User: What is the target, and how does the starting design sit on it?

Expert: The target is a UspA domain-containing protein from Gammaproteobacteria, and the design is a 63-residue minibinder. Every structure and outcome here is a prediction, with nothing measured by experiment.

User: Here is the target sequence: MKELQPAFRHLLVALDDSPDAEAALDMAASLAKSHGCRLTLISVYRHFSYTNSRYTQIRVGPIEDASPVELSLKSFAEEVLERSRSRLAQQGLQAESLLRRGTPAMVIMEQAEQLEVDAIVIGSRPKGDMQGRLLGSIADKISAQAHCSCLRVRRPAMTSG

And the starting binder: MSKEEEEKFMRMFEEVLEVMLKFLRERGQKLEIVPENPDDGIIIKSKEGDEVEIYRRKKKKKR

This is the structural model for those sequences.
């Protein structure tokens, strides 16, 4: 009777290799441990084509759907997901993971809607730290546009001497 | 915003706050709540730990 349903029942954690993404994962893990919510991890790698490059003077190699650079981006995203699952496992948590290709903010918001998550959890830099630009634009776009709540998590930089 | 949506958002805020307080109590740190964008969301900071900004969902356009 007095038990309210947890506000977070399913979280989508958007990951890259940044320190802020690690903080986002840790916040989501803490919520899962305290309130028993489901976690899904997502990492998005961009499509890369030499025709989109500033360097168009020479094209080498066969024409294919995925370039060696894109395959490296995919492998890196896979490694991010594997590290994150290991970090959760050390805390006794499991999560499904999604590897996707595309425009990160759009893909993340689309998956959040399809999964009907309560919130997207994503790392982001402080607003004033980005030279007044939208270069932290993935988190900015998601917090401004997502049809679910958004948690933006930042880990303060260590002091350097 | 509907009353139902605001109540859920406030529960989300409370759950995040509860988690951060448990974490910070162990480390002897203090929390500070900073309304940076009151209509959009709430910022929760610790002086030496992680910072969390909680944003409300955006409504889909109906027409």
């Amino acid at each position: 009777m007095k038990e309210l349903q947890p506000a977070f029942r399913h979280l989508l954690v958007a990951l890259d290799d940044s320190p802020d993404a690690e903080a986002a994962l840790d916040m989501a893990a803490s919520l899962a441990k305290s309130h028993g919510c489901r976690l899904t991890l997502i990492s998005v790698y961009r499509h890369f084509s030499y025709t989109n490059s500033r360097y168009t003077q020479i094209r080498v190699g066969p024409i294919e759907d995925a370039s060696p650079v894109e395959l490296s981006l995919k492998s890196f995203a896979e490694e991010v997901l594997e590290r994150s699952r290991s970090r959760l496992a050390q805390q006794g948590l499991q999560a499904e993971s999604l590897l996707r290709r595309g425009t990160p903010a759009m893909v993340i918001m689309e998956q959040a809607e399809q999964l009907e998550v309560d919130a997207i959890v994503i790392g982001s830099r402080p607003k004033g730290d980005m030279q007044g630009r939208l270069l932290g634009s993935i988190a900015d776009k998601i917090s401004a546009q997502a049809h679910c709540s958004c948690l933006r998590v930042r880990r303060p930089a260590m002091t350097s001497g | 915003m509907s009353k139902e949506e605001e109540e859920k958002f406030m529960r989300m805020f409370e759950e995040v706050l509860e988690v951060m307080l448990k974490f910070l109590r162990e480390r002897g740190q203090k929390l500070e709540i900073v309304p940076e964008n009151p209509d959009d969301g709430i910022i929760i900071k610790s002086k030496e730990g992680d910072e969390v900004e909680i944003y409300r969902r955006k409504k889909k356009k109906k027409r």

Expert: The binder's first helix lays Met12, Val16, Val19 and Met20 across a largely hydrophobic target patch that includes Phe8, Met27, Leu31 and Leu151. Its second strand pairs with the target's strand through backbone hydrogen bonds to Cys150, Arg152 and Arg154. A lysine- and arginine-rich loop follows, lying against the target around His147.

User: Binder Arg57, in that loop, rests against target His147 and Cys148. Which way does Arg57Glu shift affinity?

Expert: Downward, with a large predicted drop. The variant has no reliable placement on the target. Glutamate is shorter and reverses the charge, so this spot may prefer a long, positive side chain. The starting design stays.

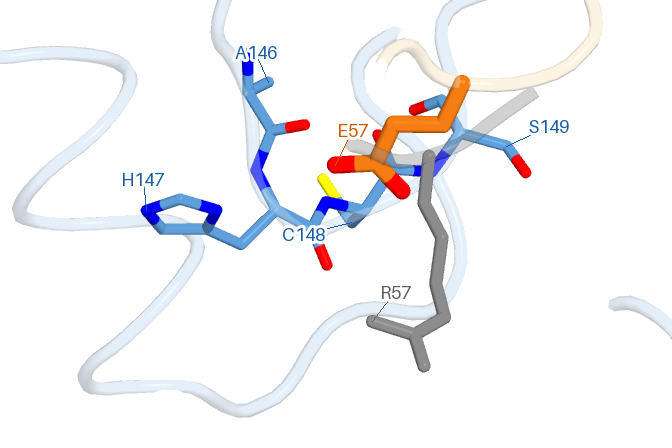
Arg57Glu overlaid on the earlier pose near target Ala146 to Ser149, with the old side chain gray, the new one orange and target residues blue. These views use one predicted model apiece and draw its polar contacts as dashes; the text follows the consensus of the predictions, so the two can differ.

User: What's the verdict on Met12Asn, Glu36Arg and Arg57Gln together? Binder Met12 touches target Ala7, Phe8, Asp118 and Ser149, Glu36 has no steady contact, and Arg57 lies against target His147 and Cys148.

Expert: Unfavorable: much weaker predicted binding, with no dependable pose. Losing methionine's hydrophobic bulk or arginine's charge could each matter, but the substitutions cannot be judged separately here.

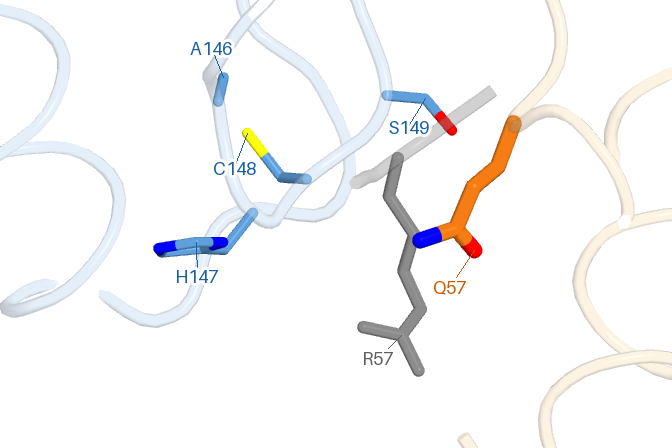
Arg57Gln overlaid on the earlier pose beside target Ala146 to Ser149.

User: How would binding shift with Phe23Leu, Glu51Val and Arg57Lys? Binder Phe23 has no steady target contact, Glu51 forms a backbone hydrogen bond and a salt bridge with target Arg154, and Arg57 meets target His147 and Cys148.

Expert: It would probably strengthen, and this variant becomes the best design so far. Leu23 stays clear of the target, Val51 keeps the backbone bond and packing without the salt bridge, and Lys57 retains arginine's contacts. Binder Glu53 gains salt bridges to target Arg152 and Arg154, while binder Asp50 lets go of target Arg155. That rearrangement may help, but no single substitution can take the credit.

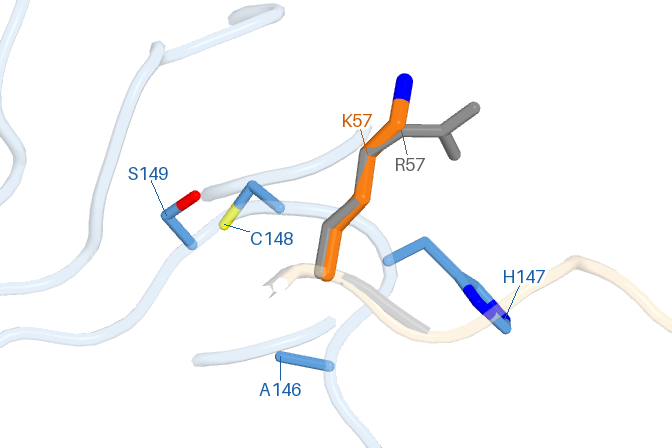
Arg57Lys beside target Ala146 to Ser149.

User: Binder Glu15 touches target Pro6, Ala7, Phe8 and His35, and hydrogen-bonds to the Ala7 backbone. Predict the direction for Glu15Asn.

Expert: Neither direction; affinity is likely about the same, and the substitution is not kept. The shorter asparagine reaches only target Phe8 and His35, which suggests the hydrogen bond is dispensable.

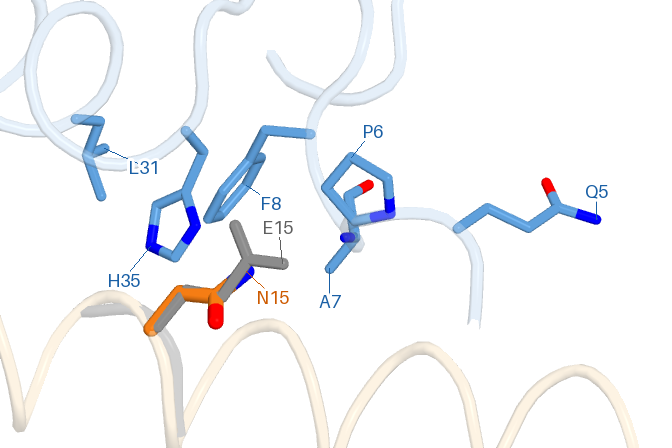
Glu15Asn with target Gln5 to Phe8, Leu31 and His35.

User: Binder Met20, in the first helix, leans on target Met27. What's the verdict on Met20Phe?

Expert: Favorable: much stronger predicted binding, making this the best design so far. Phe20 still leans on target Met27. Binder Val16 now reaches target Leu31, and binder Lys58 gains a hydrogen bond to the target's Ser143 backbone while easing off Ala146. Binder Arg27 also comes near the like-charged target Arg155. Aromatic rings pack well against methionine, and this larger, stiffer side chain may seat the helix better.

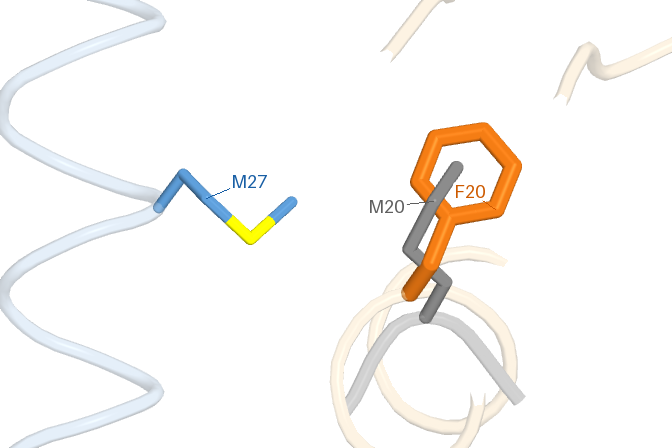
Met20Phe beside target Met27.

User: Binder position 57, now lysine, still contacts target His147 and Cys148. How would binding respond to Lys57Glu?

Expert: It would likely weaken sharply, and no convincing pose remains. Glutamate has now displaced both arginine and lysine at a heavy predicted cost. Neither formed a salt bridge here, so a preference for positive charge or length remains an inference.

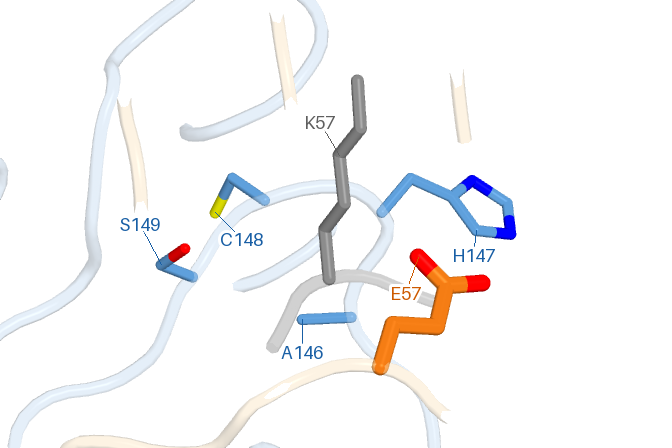
Lys57Glu overlaid on the earlier pose near target Ala146 to Ser149.

User: Binder Met12 nestles among target Ala7, Phe8, Asp118 and Ser149. Which way does Met12Arg move affinity?

Expert: Downward, and the predicted fall is steep. Arg12 makes no steady target contact, even with Asp118. Binder Lys8 loses its salt bridge to that aspartate, and binder Glu15 leaves target Phe8. The site probably wants a hydrophobic side chain and cannot easily bury a charge.

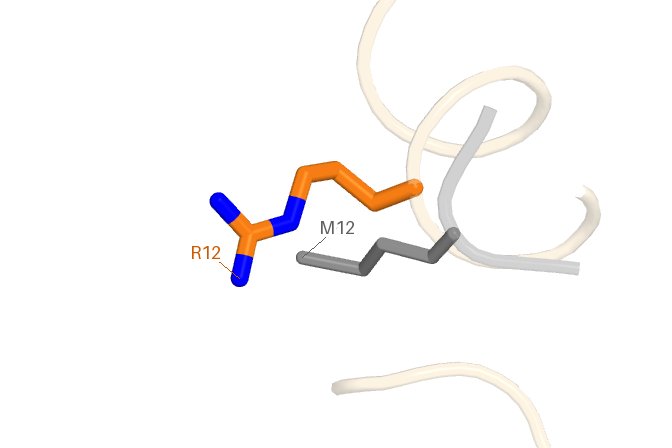
Met12Arg with the old binder laid onto the new pose and no target residue close enough to draw.

User: Binder Lys60 forms a salt bridge with target Glu113 and touches His147. What's the call on Lys60Arg?

Expert: Indifferent: no real change in predicted binding, so lysine stays. Arginine preserves both interactions, as one might expect from another long, positive side chain.

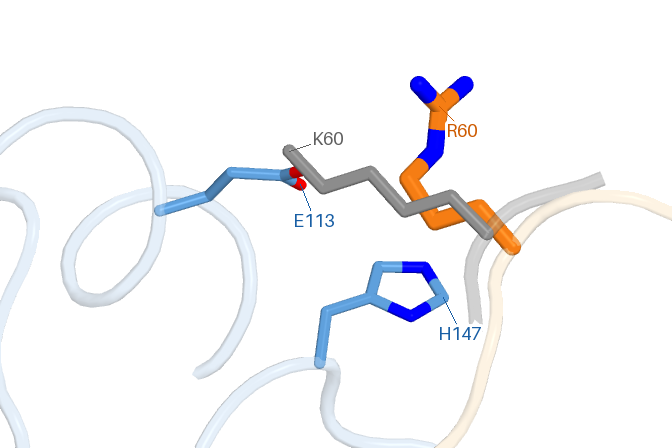
Lys60Arg with target Glu113 and His147.

User: Binder Lys59 only grazes target His147. What would Lys59Pro do to binding?

Expert: It would probably not shift, and the substitution is not carried forward. Proline grazes the same histidine. Binder Lys58 gains a backbone hydrogen bond to it, while binder Phe20 loses target Met27 and binder Lys60 loses its bridge to target Glu113. The loop appears to tolerate a rigid residue here.

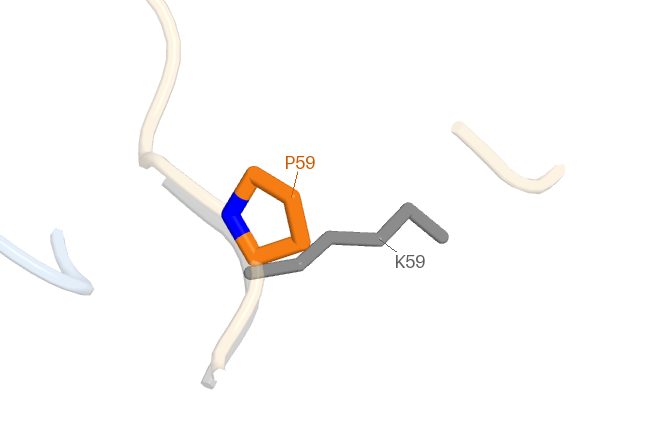
Lys59Pro, with no target residue close enough to draw.

User: Binder Val51 packs against target Arg154 and shares a backbone hydrogen bond with it. Predict the direction for Val51Glu, which restores the original residue.

Expert: Neither way; predicted affinity holds about level, and valine stays. Glu51 keeps the backbone bond and regains its salt bridge, but binder Glu53 loses its own bridge to target Arg154, and binder Val16 slips off target Leu31. The glutamates may simply trade a partner. This also hints that valine was not the main source of the earlier three-substitution gain.

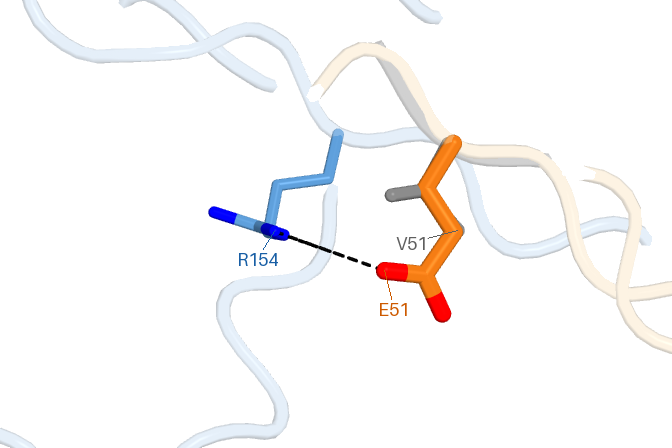
Val51Glu beside target Arg154.

User: Binder Glu48, in a loop, just brushes target Pro156. What's the verdict on Glu48Met?

Expert: Unfavorable: predicted binding is far weaker. Methionine brushes the same proline, and binder Val16 loses target Leu31. The contacts do not explain a drop this large.

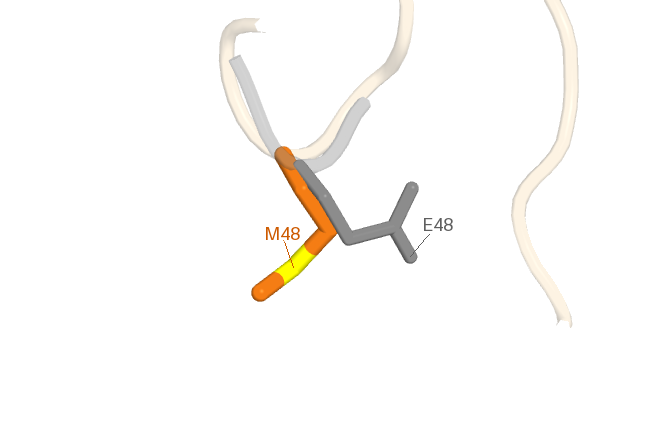
Glu48Met, with no target residue near enough to be shown.

User: How would binding shift with Met12Arg, Lys57Glu and Lys60Arg combined? Binder Met12 sits in the target's Phe8 patch, Lys57 meets target His147 and Cys148, and Lys60 contacts target Glu113 and His147.

Expert: It would likely weaken greatly, with no trustworthy pose. Met12Arg and Lys57Glu each carry a heavy predicted penalty alone, and the individually neutral Lys60Arg does not rescue them.

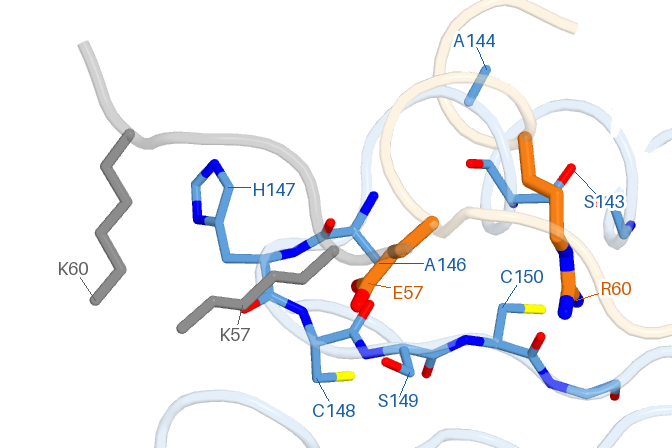
Lys57Glu and Lys60Arg overlaid on the earlier pose, with target Ala139, Ser143, Ala144 and Ala146 to Leu151.

User: Binder Ile54, in the pairing strand, packs against target Leu151. Which way does Ile54Ala take affinity?

Expert: Downward, by a wide predicted margin. The binder shifts position, leaving Ala54 barely in touch with target Ile58. Binder Met12 loses target Ser149, and binder Lys60 loses its bridge to target Glu113. Isoleucine is bulky and favors strands, so it probably both fills the space by target Leu151 and steadies the pairing, which alanine would do poorly.

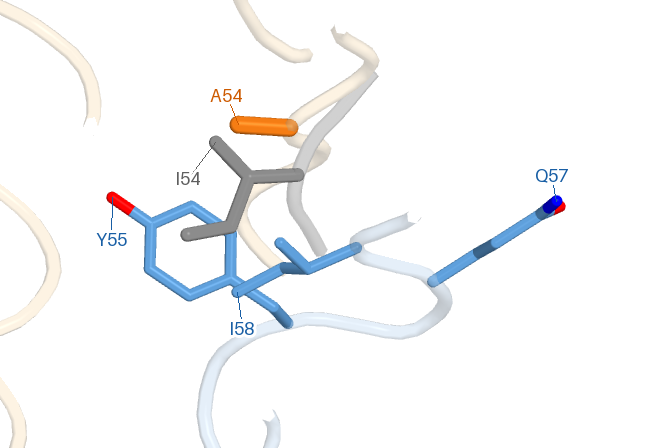
Ile54Ala with the old binder laid onto the new pose, near target Tyr55, Gln57 and Ile58.

User: What's the verdict on Met12Arg, Arg56Pro and Lys57Glu? Binder Met12 contacts the target's Phe8 patch, Arg56 skims target Ser149, and Lys57 rests on target His147 and Cys148.

Expert: Unfavorable: much weaker binding is expected, and the variant finds no settled pose. The substitutions at 12 and 57 could account for that, so the proline's own effect is unknown.

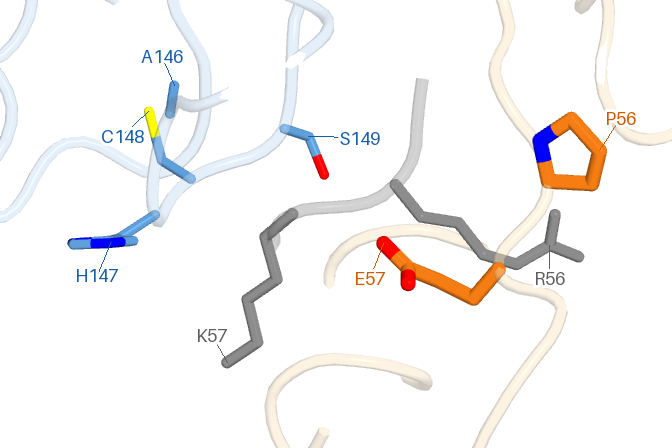
Lys57Glu and Arg56Pro overlaid on the earlier pose near target Ala146 to Ser149.

User: Binder Glu53 has a backbone hydrogen bond with target Arg152 and a salt bridge with target Arg154. How would binding change with Glu53Gln?

Expert: It would likely weaken, though less drastically. Gln53 keeps the backbone bond but loses the bridge. Binder Tyr55 gains contacts with target Ser149, Cys150 and Arg152, while binder Val16, Glu18 and Lys60 lose their links to target Leu31, His35 and Glu113, respectively. Negative charge probably suits this arginine-rich edge. Val51Glu loses the same bridge without a predicted penalty, but it supplies a replacement.

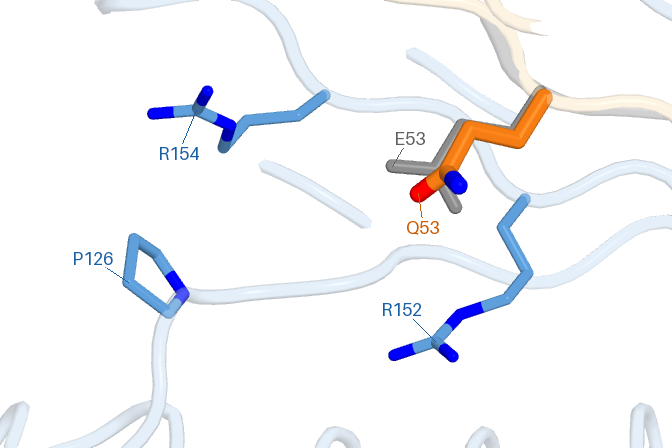
Glu53Gln with target Pro126, Arg152 and Arg154.

User: Predict the direction for Met12Arg, Lys57Glu and Arg63Gln. Binder Met12 lies in the target's Phe8 patch, Lys57 touches target His147 and Cys148, and Arg63 has no steady contact.

Expert: Downward; affinity likely plunges, and no credible pose emerges. With the same two costly substitutions present, this says little about the binder's last residue.

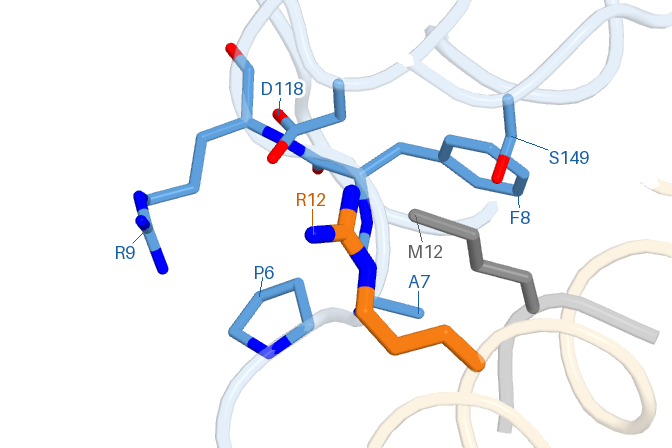
Met12Arg overlaid on the earlier pose, with target Pro6 to Arg9, Asp118 and Ser149.

User: Binder Lys8 forms a salt bridge with target Asp118, close to the like-charged target Arg9. What's the call on Lys8Arg?

Expert: Indifferent: predicted binding barely moves, and lysine stays. Arg8 keeps the bridge and the nearby positive charge, and adds packing and a hydrogen bond to the target's Ala7 backbone. Binder Met12 loses target Ser149, and binder Glu53 loses its bridge to target Arg154. Gains and losses may cancel, which also cautions against resting too much on that one bridge.

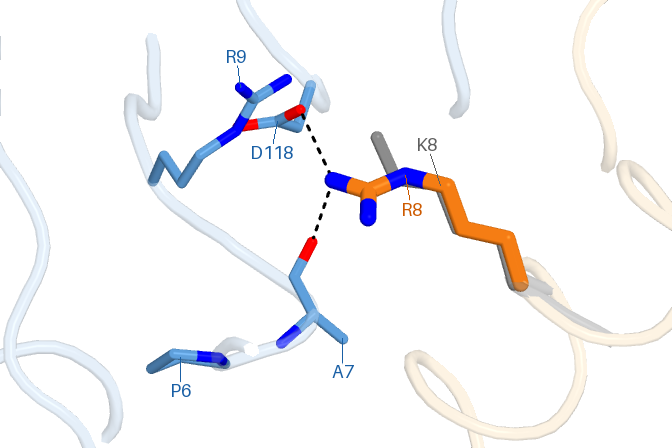
Lys8Arg with target Pro6, Ala7, Arg9 and Asp118.

User: Binder Glu18 hydrogen-bonds to target His35. How would binding shift with Glu18Asp?

Expert: It would probably stay about the same, so glutamate remains. Aspartate keeps the hydrogen bond and also packs against the histidine. Either length of acidic side chain seems able to reach.

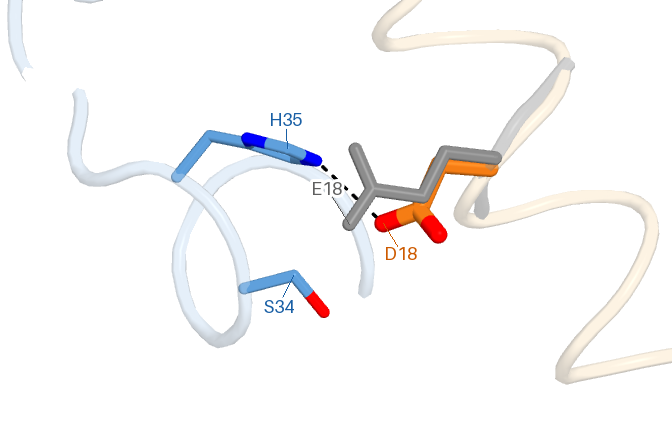
Glu18Asp beside target Ser34 and His35.

User: Which way do Val16Tyr, Tyr55Gln and Lys57Gln move affinity? Binder Val16 touches target Phe8, Leu31 and Leu151. Tyr55 packs on target Ser143 and Arg152, with a backbone bond to Cys150, and Lys57 meets target His147 and Cys148.

Expert: Downward, with a large predicted loss and no reliable pose. Tyrosine may crowd valine's hydrophobic site, while the glutamines remove an aromatic ring and a positive charge. None is tested alone, so the blame cannot be assigned.

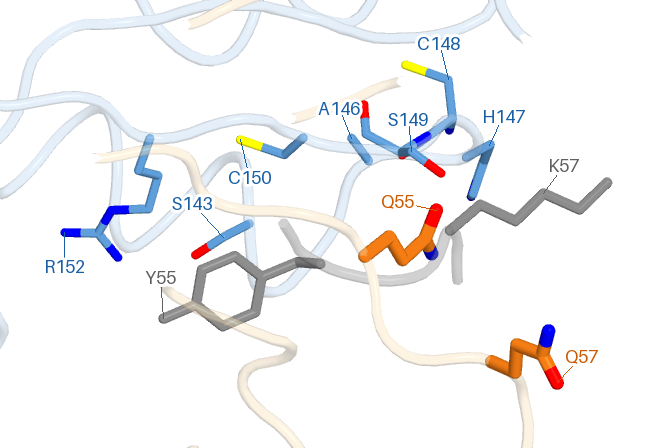
Tyr55Gln and Lys57Gln overlaid on the earlier pose, with target Ser143, Ala146 to Cys150 and Arg152.

User: Which design comes out best overall?

Expert: The one carrying Phe23Leu, Glu51Val and Arg57Lys, followed by Met20Phe. It has a confidently modelled interface and is predicted to bind far better than the start.

Its sequence is: MSKEEEEKFMRMFEEVLEVFLKLLRERGQKLEIVPENPDDGIIIKSKEGDVVEIYRKKKKKKR

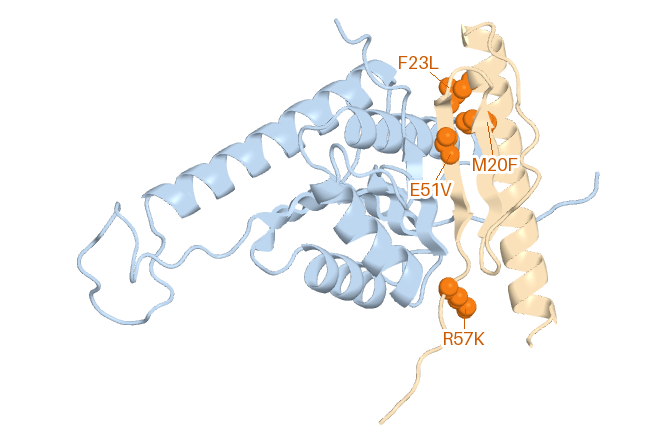
The whole final complex, with the target pale blue, the binder pale orange and side chains that differ from the start as orange spheres.

User: So what does this target want from a binder?

Expert: The predictions favor a hydrophobic helix face, a paired strand and a positive loop. On the binder's helix, they favor methionine at 12 by target Phe8 and phenylalanine at 20 by target Met27. Val16 and Val19 complete that face, though neither is varied alone.

On the binder's strand, they favor backbone pairing from positions 51, 53 and 55, a bulky hydrophobic Ile54 against target Leu151, and a negative Glu53 near the target's arginines. In the loop, they favor lysine or arginine at 57, beside target His147 and Cys148.

There is more freedom at binder positions 8 and 60, which accept either lysine or arginine, and at 15, 18, 51 and 59, where the alternatives tried change little. The substitutions to avoid, by these predictions, are arginine at 12, glutamate at 57, alanine at 54, glutamine at 53 and, for reasons the contacts leave unclear, methionine at 48.